A helical minibinder against sigma-24

The target is RNA polymerase subunit sigma-24 from Bacteroidota, possibly just one domain of it. Sigma factors direct bacterial RNA polymerase to promoters. The site is largely helical, with adjoining loops, and mixes hydrophobic and charged side chains.

Target: MISNQSDITLWEAYQKGDHDSFALLFRRYYEPLVQYGSKLTSNNDILEDCIQELFTELWQNKSQTQVQSVKAYLFKSLKYKLYRAHQRKTAGPFNENHSDVLFELSHETLIVSRELDAEKTARVVQALGQLSNRQKEIIYLKFYQELNYEEVSEIMNINYQAARNLLYQSIKSLKKLLTALTFLYIFF

Starting binder, 67 residues: DEELYELLYIVAVLFASGGGSKKPSRKKLENMADDALYEVEVMDAGEPIDSFSDESLERFRAARAAR

Co-folded model of the target and the binder:
């Protein structure tokens, strides 16, 4: 059932009103959007509502935006919708950047995974918890979502060189934190 | 570094969790760890940021897979 058609081909056909191409884009990106959005909010109802609203607006408005990456456009759009939904819940004036948005990890994998060394996993969880939300996000986007630096730059609203530097510093910080925690576990 | 690879693999597993999604295959998780290790090694070796290329990454992946 998965189409070999490129995202750009599907996007252009959707813009011309092709319902089948739109449905394929929805099926292709629904789970990746849920996966990404689940790191940004713990409220599944809000997440599902924002994803539904995103695709409803795309279909109703037939966006005329030319995109270089459909995935990056959809991720950025969802992130903005989640930020606005969070802002409405807090009832504050708009004066905050995405830096206040959480980037959370699920703990369910720790309980059910049989492949992982429990001690090493606990060290990784502790180290990741000490990284900033931006540091966790860029590691996730680059490696789990396999996005290139241009796509990451679009989603995170930073330039290409800033994205590369942020990723390097994030992994370097993670390595330092893991090394320090390994020392503690060995000697105590 | 074998220990760094193992820790980056665990990072990939943790990021794959949640959201009701199917777990990625072991091979995909290993590729994620390899890619992260490559980025660290290239930047630790003092390579200019502008010298990164997809070709270099593909060669790194192939070399590790041949082990």
């Amino acid at each position: 059932m998965i189409s070999n058609q490129s995202d750009i081909t599907l996007w252009e056909a959707y813009q011309k009103g092709d319902h089948d191409s739109f449905a394929l884009l929805f099926r292709r990106y629904y789970e990746p959007l849920v996966q990404y959005g689940s790191k940004l909010t713990s409220n599944n109802d809000i997440l599902e509502d924002c994803i539904q609203e995103l695709f409803t607006e795309l279909w109703q408005n037939k966006s005329q935006t030319q995109v270089q990456s459909v995935k990056a456009y959809l991720f950025k759009s969802l992130k903005y919708k989640l930020y606005r939904a969070h802002q409405r819940k807090t009832a504050g004036p708009f004066n905050e950047n995405h830096s206040d948005v959480l980037f959370e990890l699920s703990h369910e994998t720790l309980i059910v995974s049989r492949e992982l060394d429990a001690e090493k996993t606990a060290r990784v969880v502790q180290a990741l918890g000490q990284l900033s939300n931006r540091q966790k996000e860029i590691i996730y986007l680059k490696f789990y979502q396999e996005l290139n630096y241009e796509e990451v730059s679009e989603i995170m609203n930073i330039n290409y060189q800033a994205a590369r530097n942020l990723l390097y510093q994030s992994i370097k910080s993670l390595k330092k934190l893991l090394t320090a925690l390994t020392f503690l576990y060995i000697f105590f | 570094d074998e220990e760094l690879y193992e820790l980056l693999y665990i990072v990939a597993v943790l990021f794959a969790s949640g959201g009701g999604s199917k777990k990625p295959s072991r091979k995909k998780l290993e590729n994620m760890a390899d890619d992260a290790l490559y980025e660290v090694e290239v930047m630790d070796a003092g390579e200019p940021i502008d010298s990164f290329s997809d070709e270099s990454l593909e060669r790194f992946r192939a070399a590790r897979a041949a082990r």

All structures and binding effects here are computed, not measured. Each variant is made from, and compared with, the best design so far, the template. Changed residues belong to the binder, and the partners they touch belong to the target.

We begin in a loop, changing proline 48 to serine and aspartate 50 to glutamate. Pro48 has no steady partner, and Asp50 grazes Arg164. Predicted binding is essentially unchanged, so the template stays. Ser48 finds no partner either and Glu50 only brushes Gln161, suggesting little is at stake in this pose.

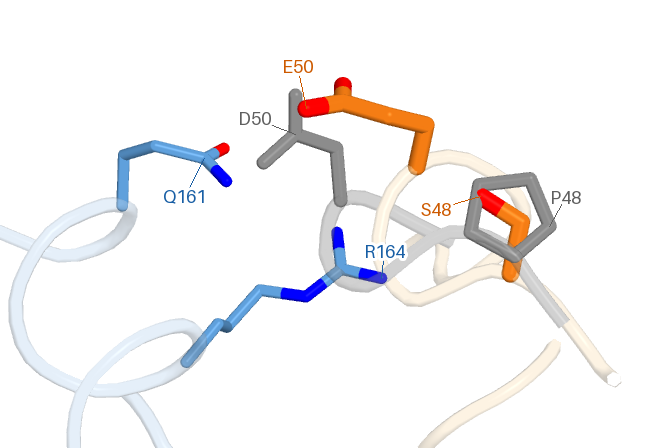
Aspartate 50 to glutamate and proline 48 to serine, with target Gln161 and Arg164; old side chains are gray, new ones orange and target residues blue. These views use one predicted model apiece and draw its polar contacts as dashes; the description keeps to bonds found in a majority of the models.

In the first helix, we change leucine 14 to tryptophan and phenylalanine 15 to glutamine. Leu14 rests against Leu110, Val124 and Val125, and Phe15 against Leu105, Ile139 and Tyr140. The pair is expected to reduce affinity and is dropped. No reliable pose emerges; crowding at 14 or a polar group among hydrophobic neighbours at 15 could be responsible.

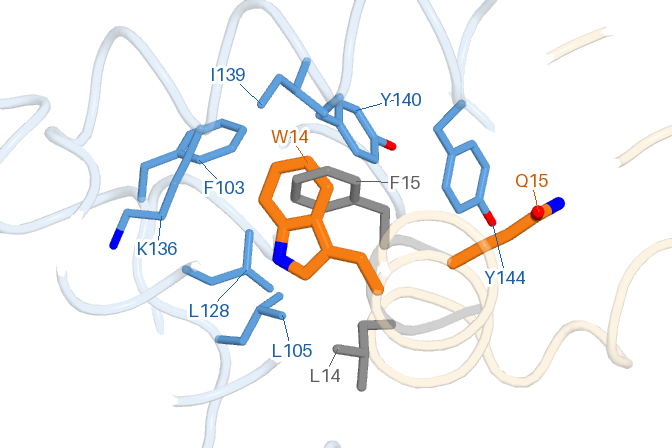
Leucine 14 to tryptophan and phenylalanine 15 to glutamine, with target Leu105, Leu128, Ile139 and Tyr140.

Next come serine 17 to asparagine and arginine 26 to lysine. Ser17, in a loop, touches Thr109 and hydrogen-bonds through its backbone to Gln35 and Lys39; Arg26, in the second helix, has no steady contact. Predicted binding is improved, and this becomes the template. Asn17 keeps the Lys39 bond and meets Leu110, while Lys26 forms a salt bridge with Glu115. Either could account for the gain.

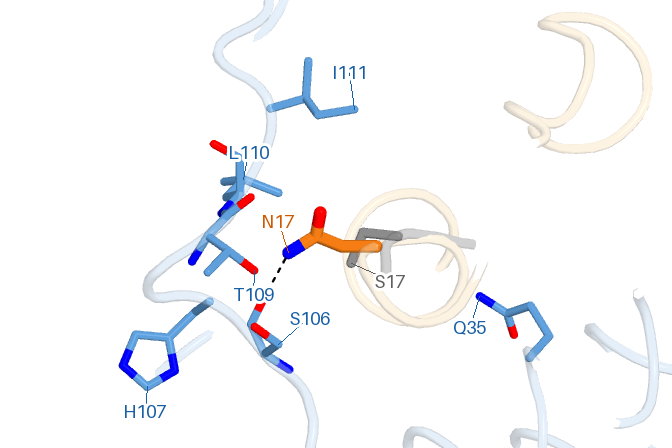
Serine 17 to asparagine, with target Gln35, Thr109 and Leu110.

Leucine 14 to threonine is paired with arginine 61 to phenylalanine. Leu14 now lies against Val124, Val125 and Leu128, while Arg61, in the third helix, skims Lys142 and Glu146. The modelled interaction gets much weaker, and both are discarded. The pose is uncertain, but a short, polar threonine plausibly suits that hydrophobic patch poorly.

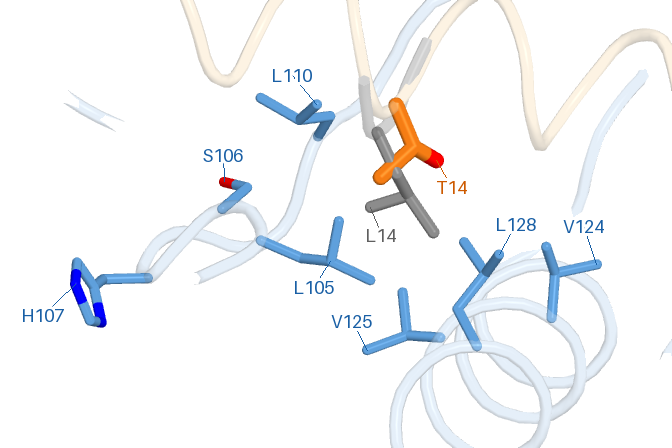
Leucine 14 to threonine, with target Leu110, Val124, Val125 and Leu128.

Another variant combines leucine 4 to aspartate, where the leucine just reaches Leu178, with leucine 14 to alanine, on that same patch. It underperforms badly in silico, again without a dependable pose. Larger and smaller replacements have now accompanied losses, suggesting that leucine's shape matters at 14, though it never changes alone.

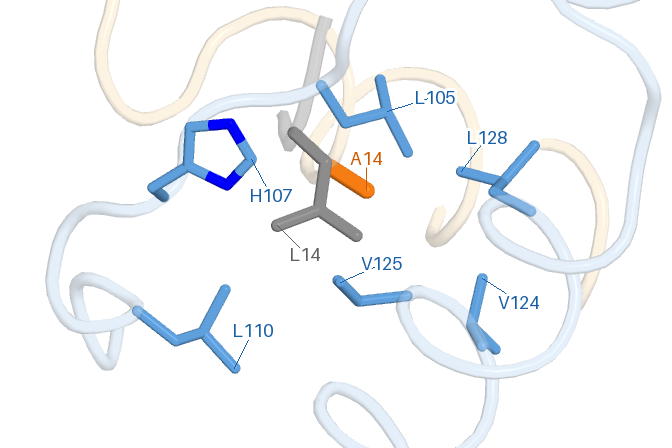
Leucine 14 to alanine, with target Val124, Val125 and Leu128.

We then try asparagine 17 to alanine and phenylalanine 52 to aspartate. Asn17 contacts Lys39 and Leu110; Phe52, in a loop, leans on Tyr168. Predicted binding is about the same, and the template stands. Ala17 retains the Lys39 bond, which needs only backbone. Asp52 sits near the like-charged Glu150 and the binder's Lys26 loses its salt bridge, so the contacts do not explain the tolerance.

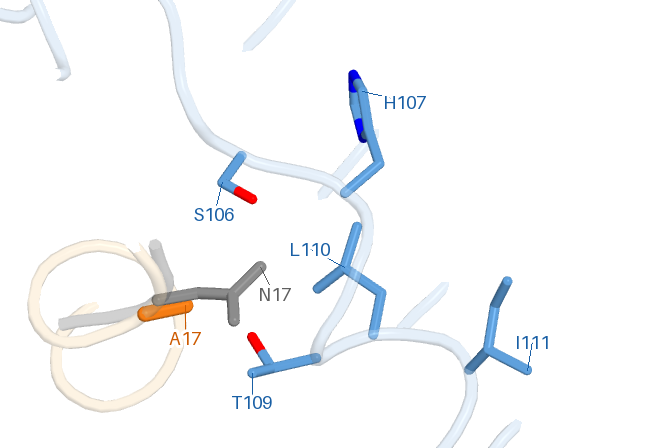
Asparagine 17 to alanine, with target Thr109 and Leu110.

Leucine 4 to isoleucine and phenylalanine 52 to methionine alter the light touch on Leu178 and the packing on Tyr168. This variant is predicted to bind worse and is set aside. Both new side chains make only glancing contacts, and the binder's Glu3 loses its salt bridge to Arg123. Since the aspartate variant held up, losing the ring at 52 is an insufficient explanation.

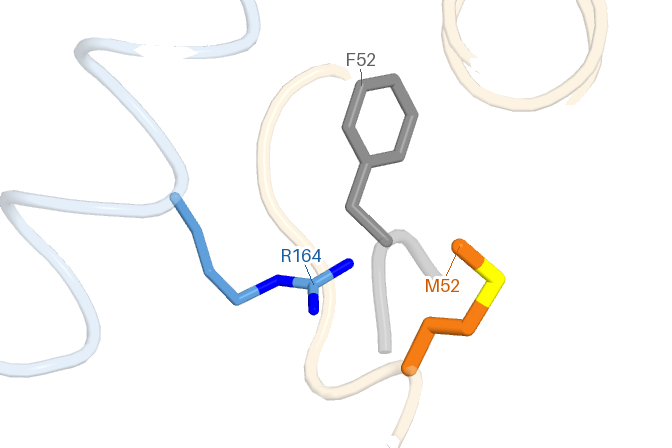
Phenylalanine 52 to methionine, with target Arg164 and the old binder superposed on the new pose.

Now we change leucine 8 to glutamate and isoleucine 49 to glutamate. Leu8 brushes Leu174 and Leu178; the loop residue Ile49 sits on Tyr168, with a backbone hydrogen bond to Arg164. Predicted binding is sharply reduced, and neither is kept. There is no trustworthy pose, but placing charges against nonpolar surfaces probably costs hydration without compensation.

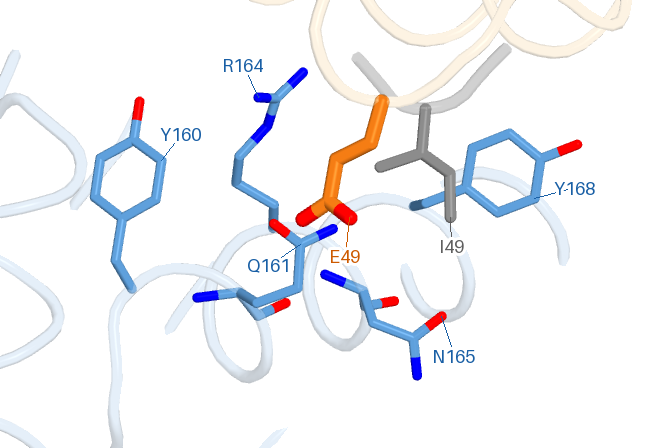
Isoleucine 49 to glutamate, superposed on the template's pose, with target Arg164, Asn165 and Tyr168.

Glycine 20 to leucine, at a loop position skimming Glu31 and Val34, comes with phenylalanine 52 to tyrosine, beside Tyr168. The modelled interaction gets weaker, so the template remains. Leu20 settles against Tyr30 and Val34, Tyr52 moves to Tyr149, and the binder's Lys26 loses Glu115. The new packing may not repay the loss of a flexible glycine.

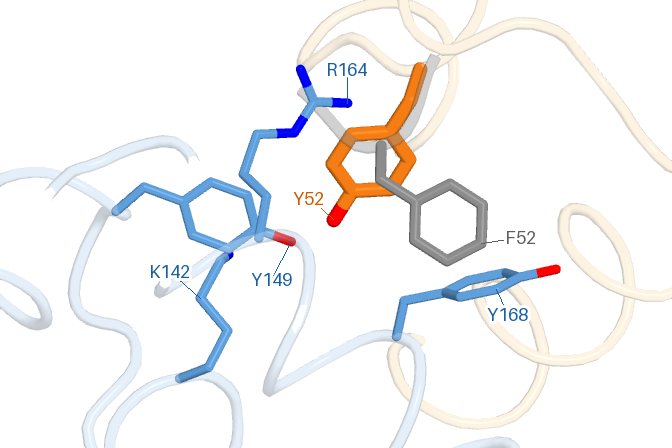
Phenylalanine 52 to tyrosine, with target Tyr149 and Tyr168.

The next changes are glutamate 39 to phenylalanine and aspartate 54 to leucine. Glu39, in the second helix, lies on Phe143. Asp54, in the third, forms a salt bridge with Lys142, touches Asn148 and hydrogen-bonds to the Tyr149 backbone. Together they are expected to enhance affinity greatly, giving a new template. Phe39 reaches Phe143, Leu167, Tyr168 and Ile171, whereas Leu54 has no steady partner. Burying the ring in this hydrophobic surface is the likelier source of the gain.

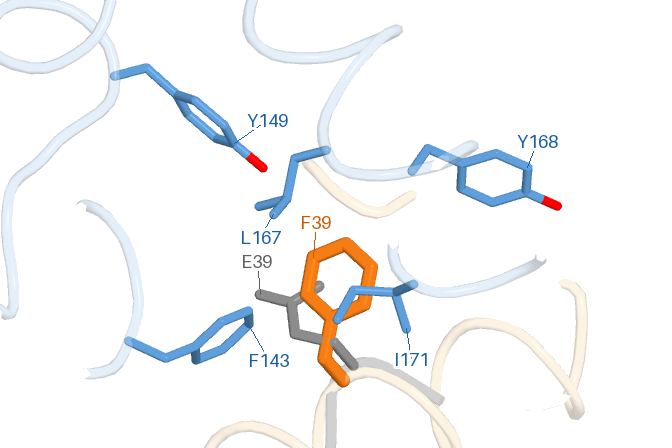
Glutamate 39 to phenylalanine, with target Phe143, Leu167, Tyr168 and Ile171.

From there we change glycine 18 to serine, in the loop grazing Gln35, Ser38 and Ser106, and leucine 54 to aspartate, where the leucine is unengaged. The variant outperforms in silico and is carried forward. Ser18 remains peripheral, but Asp54 recovers the Lys142 salt bridge and the Tyr149 backbone bond, which probably helps. The binder's Phe39 keeps Phe143 and Leu167 while releasing Tyr168 and Ile171.

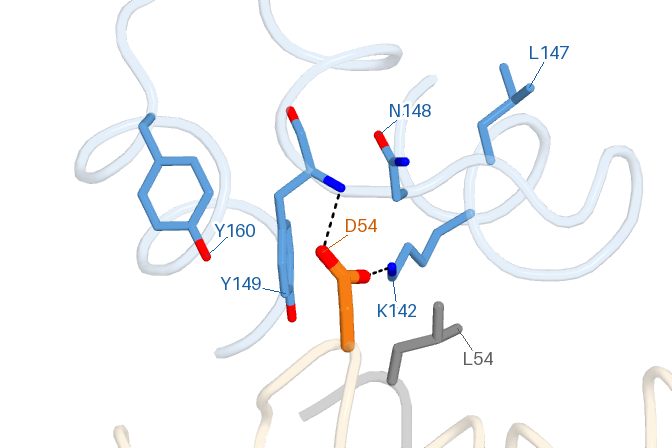
Leucine 54 to aspartate, with target Lys142, Asn148 and Tyr149 and the old binder superposed on the new pose.

Serine 18 to threonine accompanies aspartate 44 to threonine. Ser18 lightly touches Gln35, Ser38 and Lys39; Asp44, in the second helix, pairs with the charge of Lys175. Predicted binding hardly moves, and we keep the template. Thr18 stays marginal and Thr44 hydrogen-bonds to Lys175, so a neutral polar partner may suffice there.

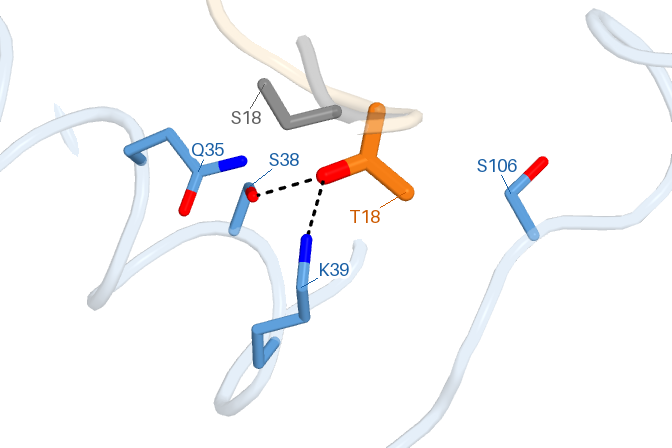
Serine 18 to threonine, with target Gln35, Ser38, Lys39 and Ser106.

With leucine 8 to asparagine and aspartate 50 to serine, we replace a residue brushing Leu174 and Leu178 and one now making a backbone hydrogen bond to Arg164. The result is predicted to bind worse and is dropped. That bond disappears, Asn8 only skims Leu178, and the binder's Leu7 leaves Lys120 and Val124. As with glutamate, polarity at 8 may unsettle the first helix.

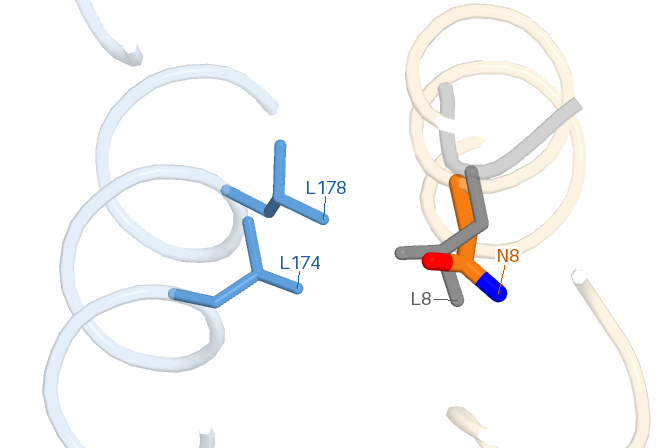
Leucine 8 to asparagine, with target Leu174 and Leu178.

Phenylalanine 39 to methionine and arginine 61 to histidine act on contacts with Phe143 and Leu167, and with Glu146, respectively. Predicted binding is reduced, and the template holds. Met39 keeps both partners and adds Ile171, but His61 has no steady contact. A flexible chain may serve less well than a ring, or losing Glu146 may be the cost.

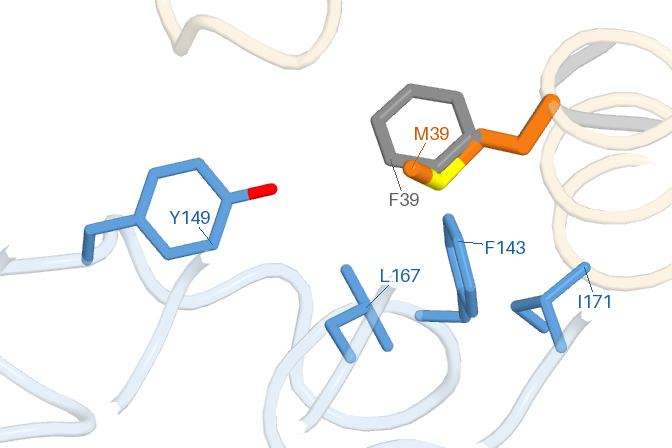
Phenylalanine 39 to methionine, with target Phe143, Leu167 and Ile171.

Back in the first helix, we try glutamate 3 to arginine and phenylalanine 15 to tyrosine. Glu3 bridges to Arg123, and Phe15 nestles among Leu105, Ile139, Tyr140 and Tyr144. The modelled interaction is about as strong as before, so neither is adopted. Arg3 shifts to Thr182 and Ile186. Tyr15 keeps most of the packing and hydrogen-bonds to the Lys136 backbone, suggesting that either ring fits.

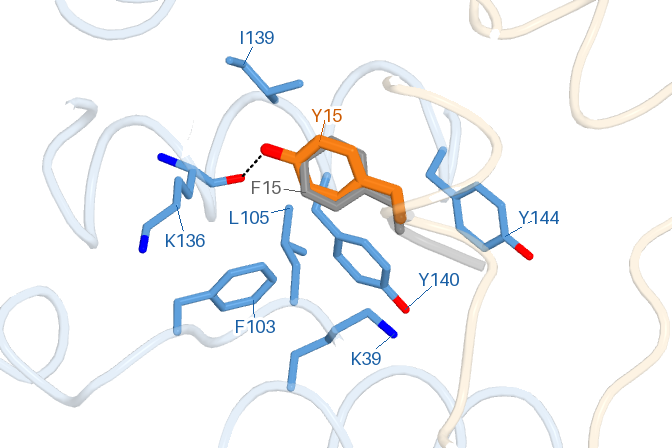
Phenylalanine 15 to tyrosine, with target Leu105, Lys136, Ile139 and Tyr140.

Leucine 7 to glutamine is combined with phenylalanine 39 to glutamate. Leu7 lies against Lys120, Val124 and Leu178, and Phe39 against Phe143 and Leu167. The changes are expected to reduce affinity and are not kept. Gln7 gains hydrogen bonds to Thr182 and the Leu178 backbone, while Glu39 retains only Phe143. This fits a preference for hydrophobic bulk at 39, although Gln7 may share the cost.

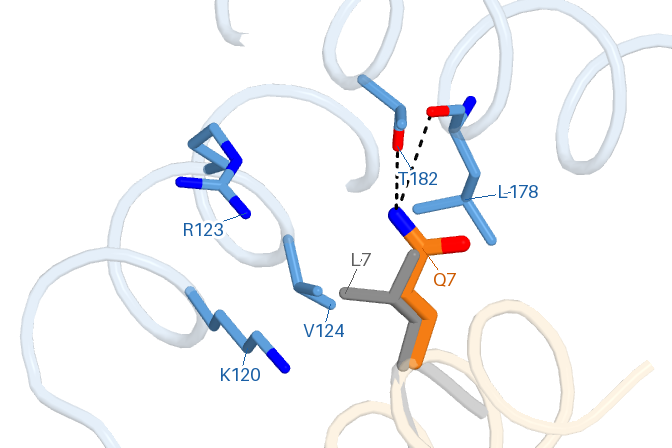
Leucine 7 to glutamine, with target Val124, Leu178 and Thr182.

The best design is therefore the variant that introduced Ser18 and restored Asp54. It differs from the start by Asn17, Ser18, Lys26 and Phe39, and is predicted to bind far better, with a confidently modelled interface.

Final binder: DEELYELLYIVAVLFANSGGSKKPSKKKLENMADDALYFVEVMDAGEPIDSFSDESLERFRAARAAR

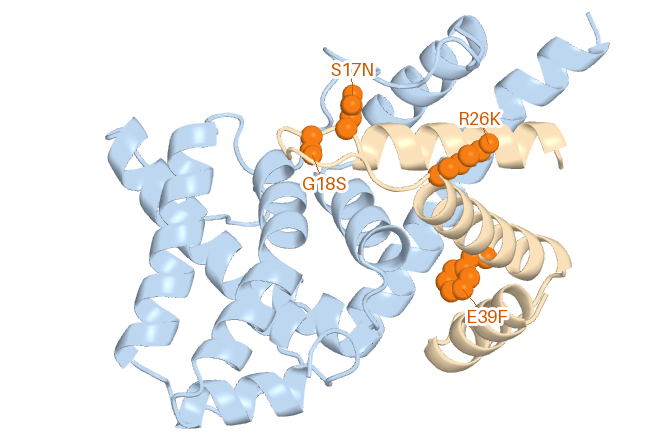
The final complex, target pale blue and binder pale orange, with side chains that differ from the start as orange spheres.

The predictions favor a hydrophobic face on the binder's first helix: Leu7, Ile10 and Leu14 around the target's Val124, and phenylalanine or tyrosine at 15 against Ile139 and Tyr140. They also favor binder Phe39 on the target's Phe143 and Leu167, and Ile49 on Tyr168. Among polar contacts, they support aspartate at 54 for the target's Lys142 and a polar partner at 44 for Lys175, while binder positions 17 and 18 tolerate some variation. Because changes came in pairs, these assignments remain inferences, but the predictions argue against resizing Leu14, putting polar side chains at 8 or a charge at 49, and giving up the ring at 15 or 39.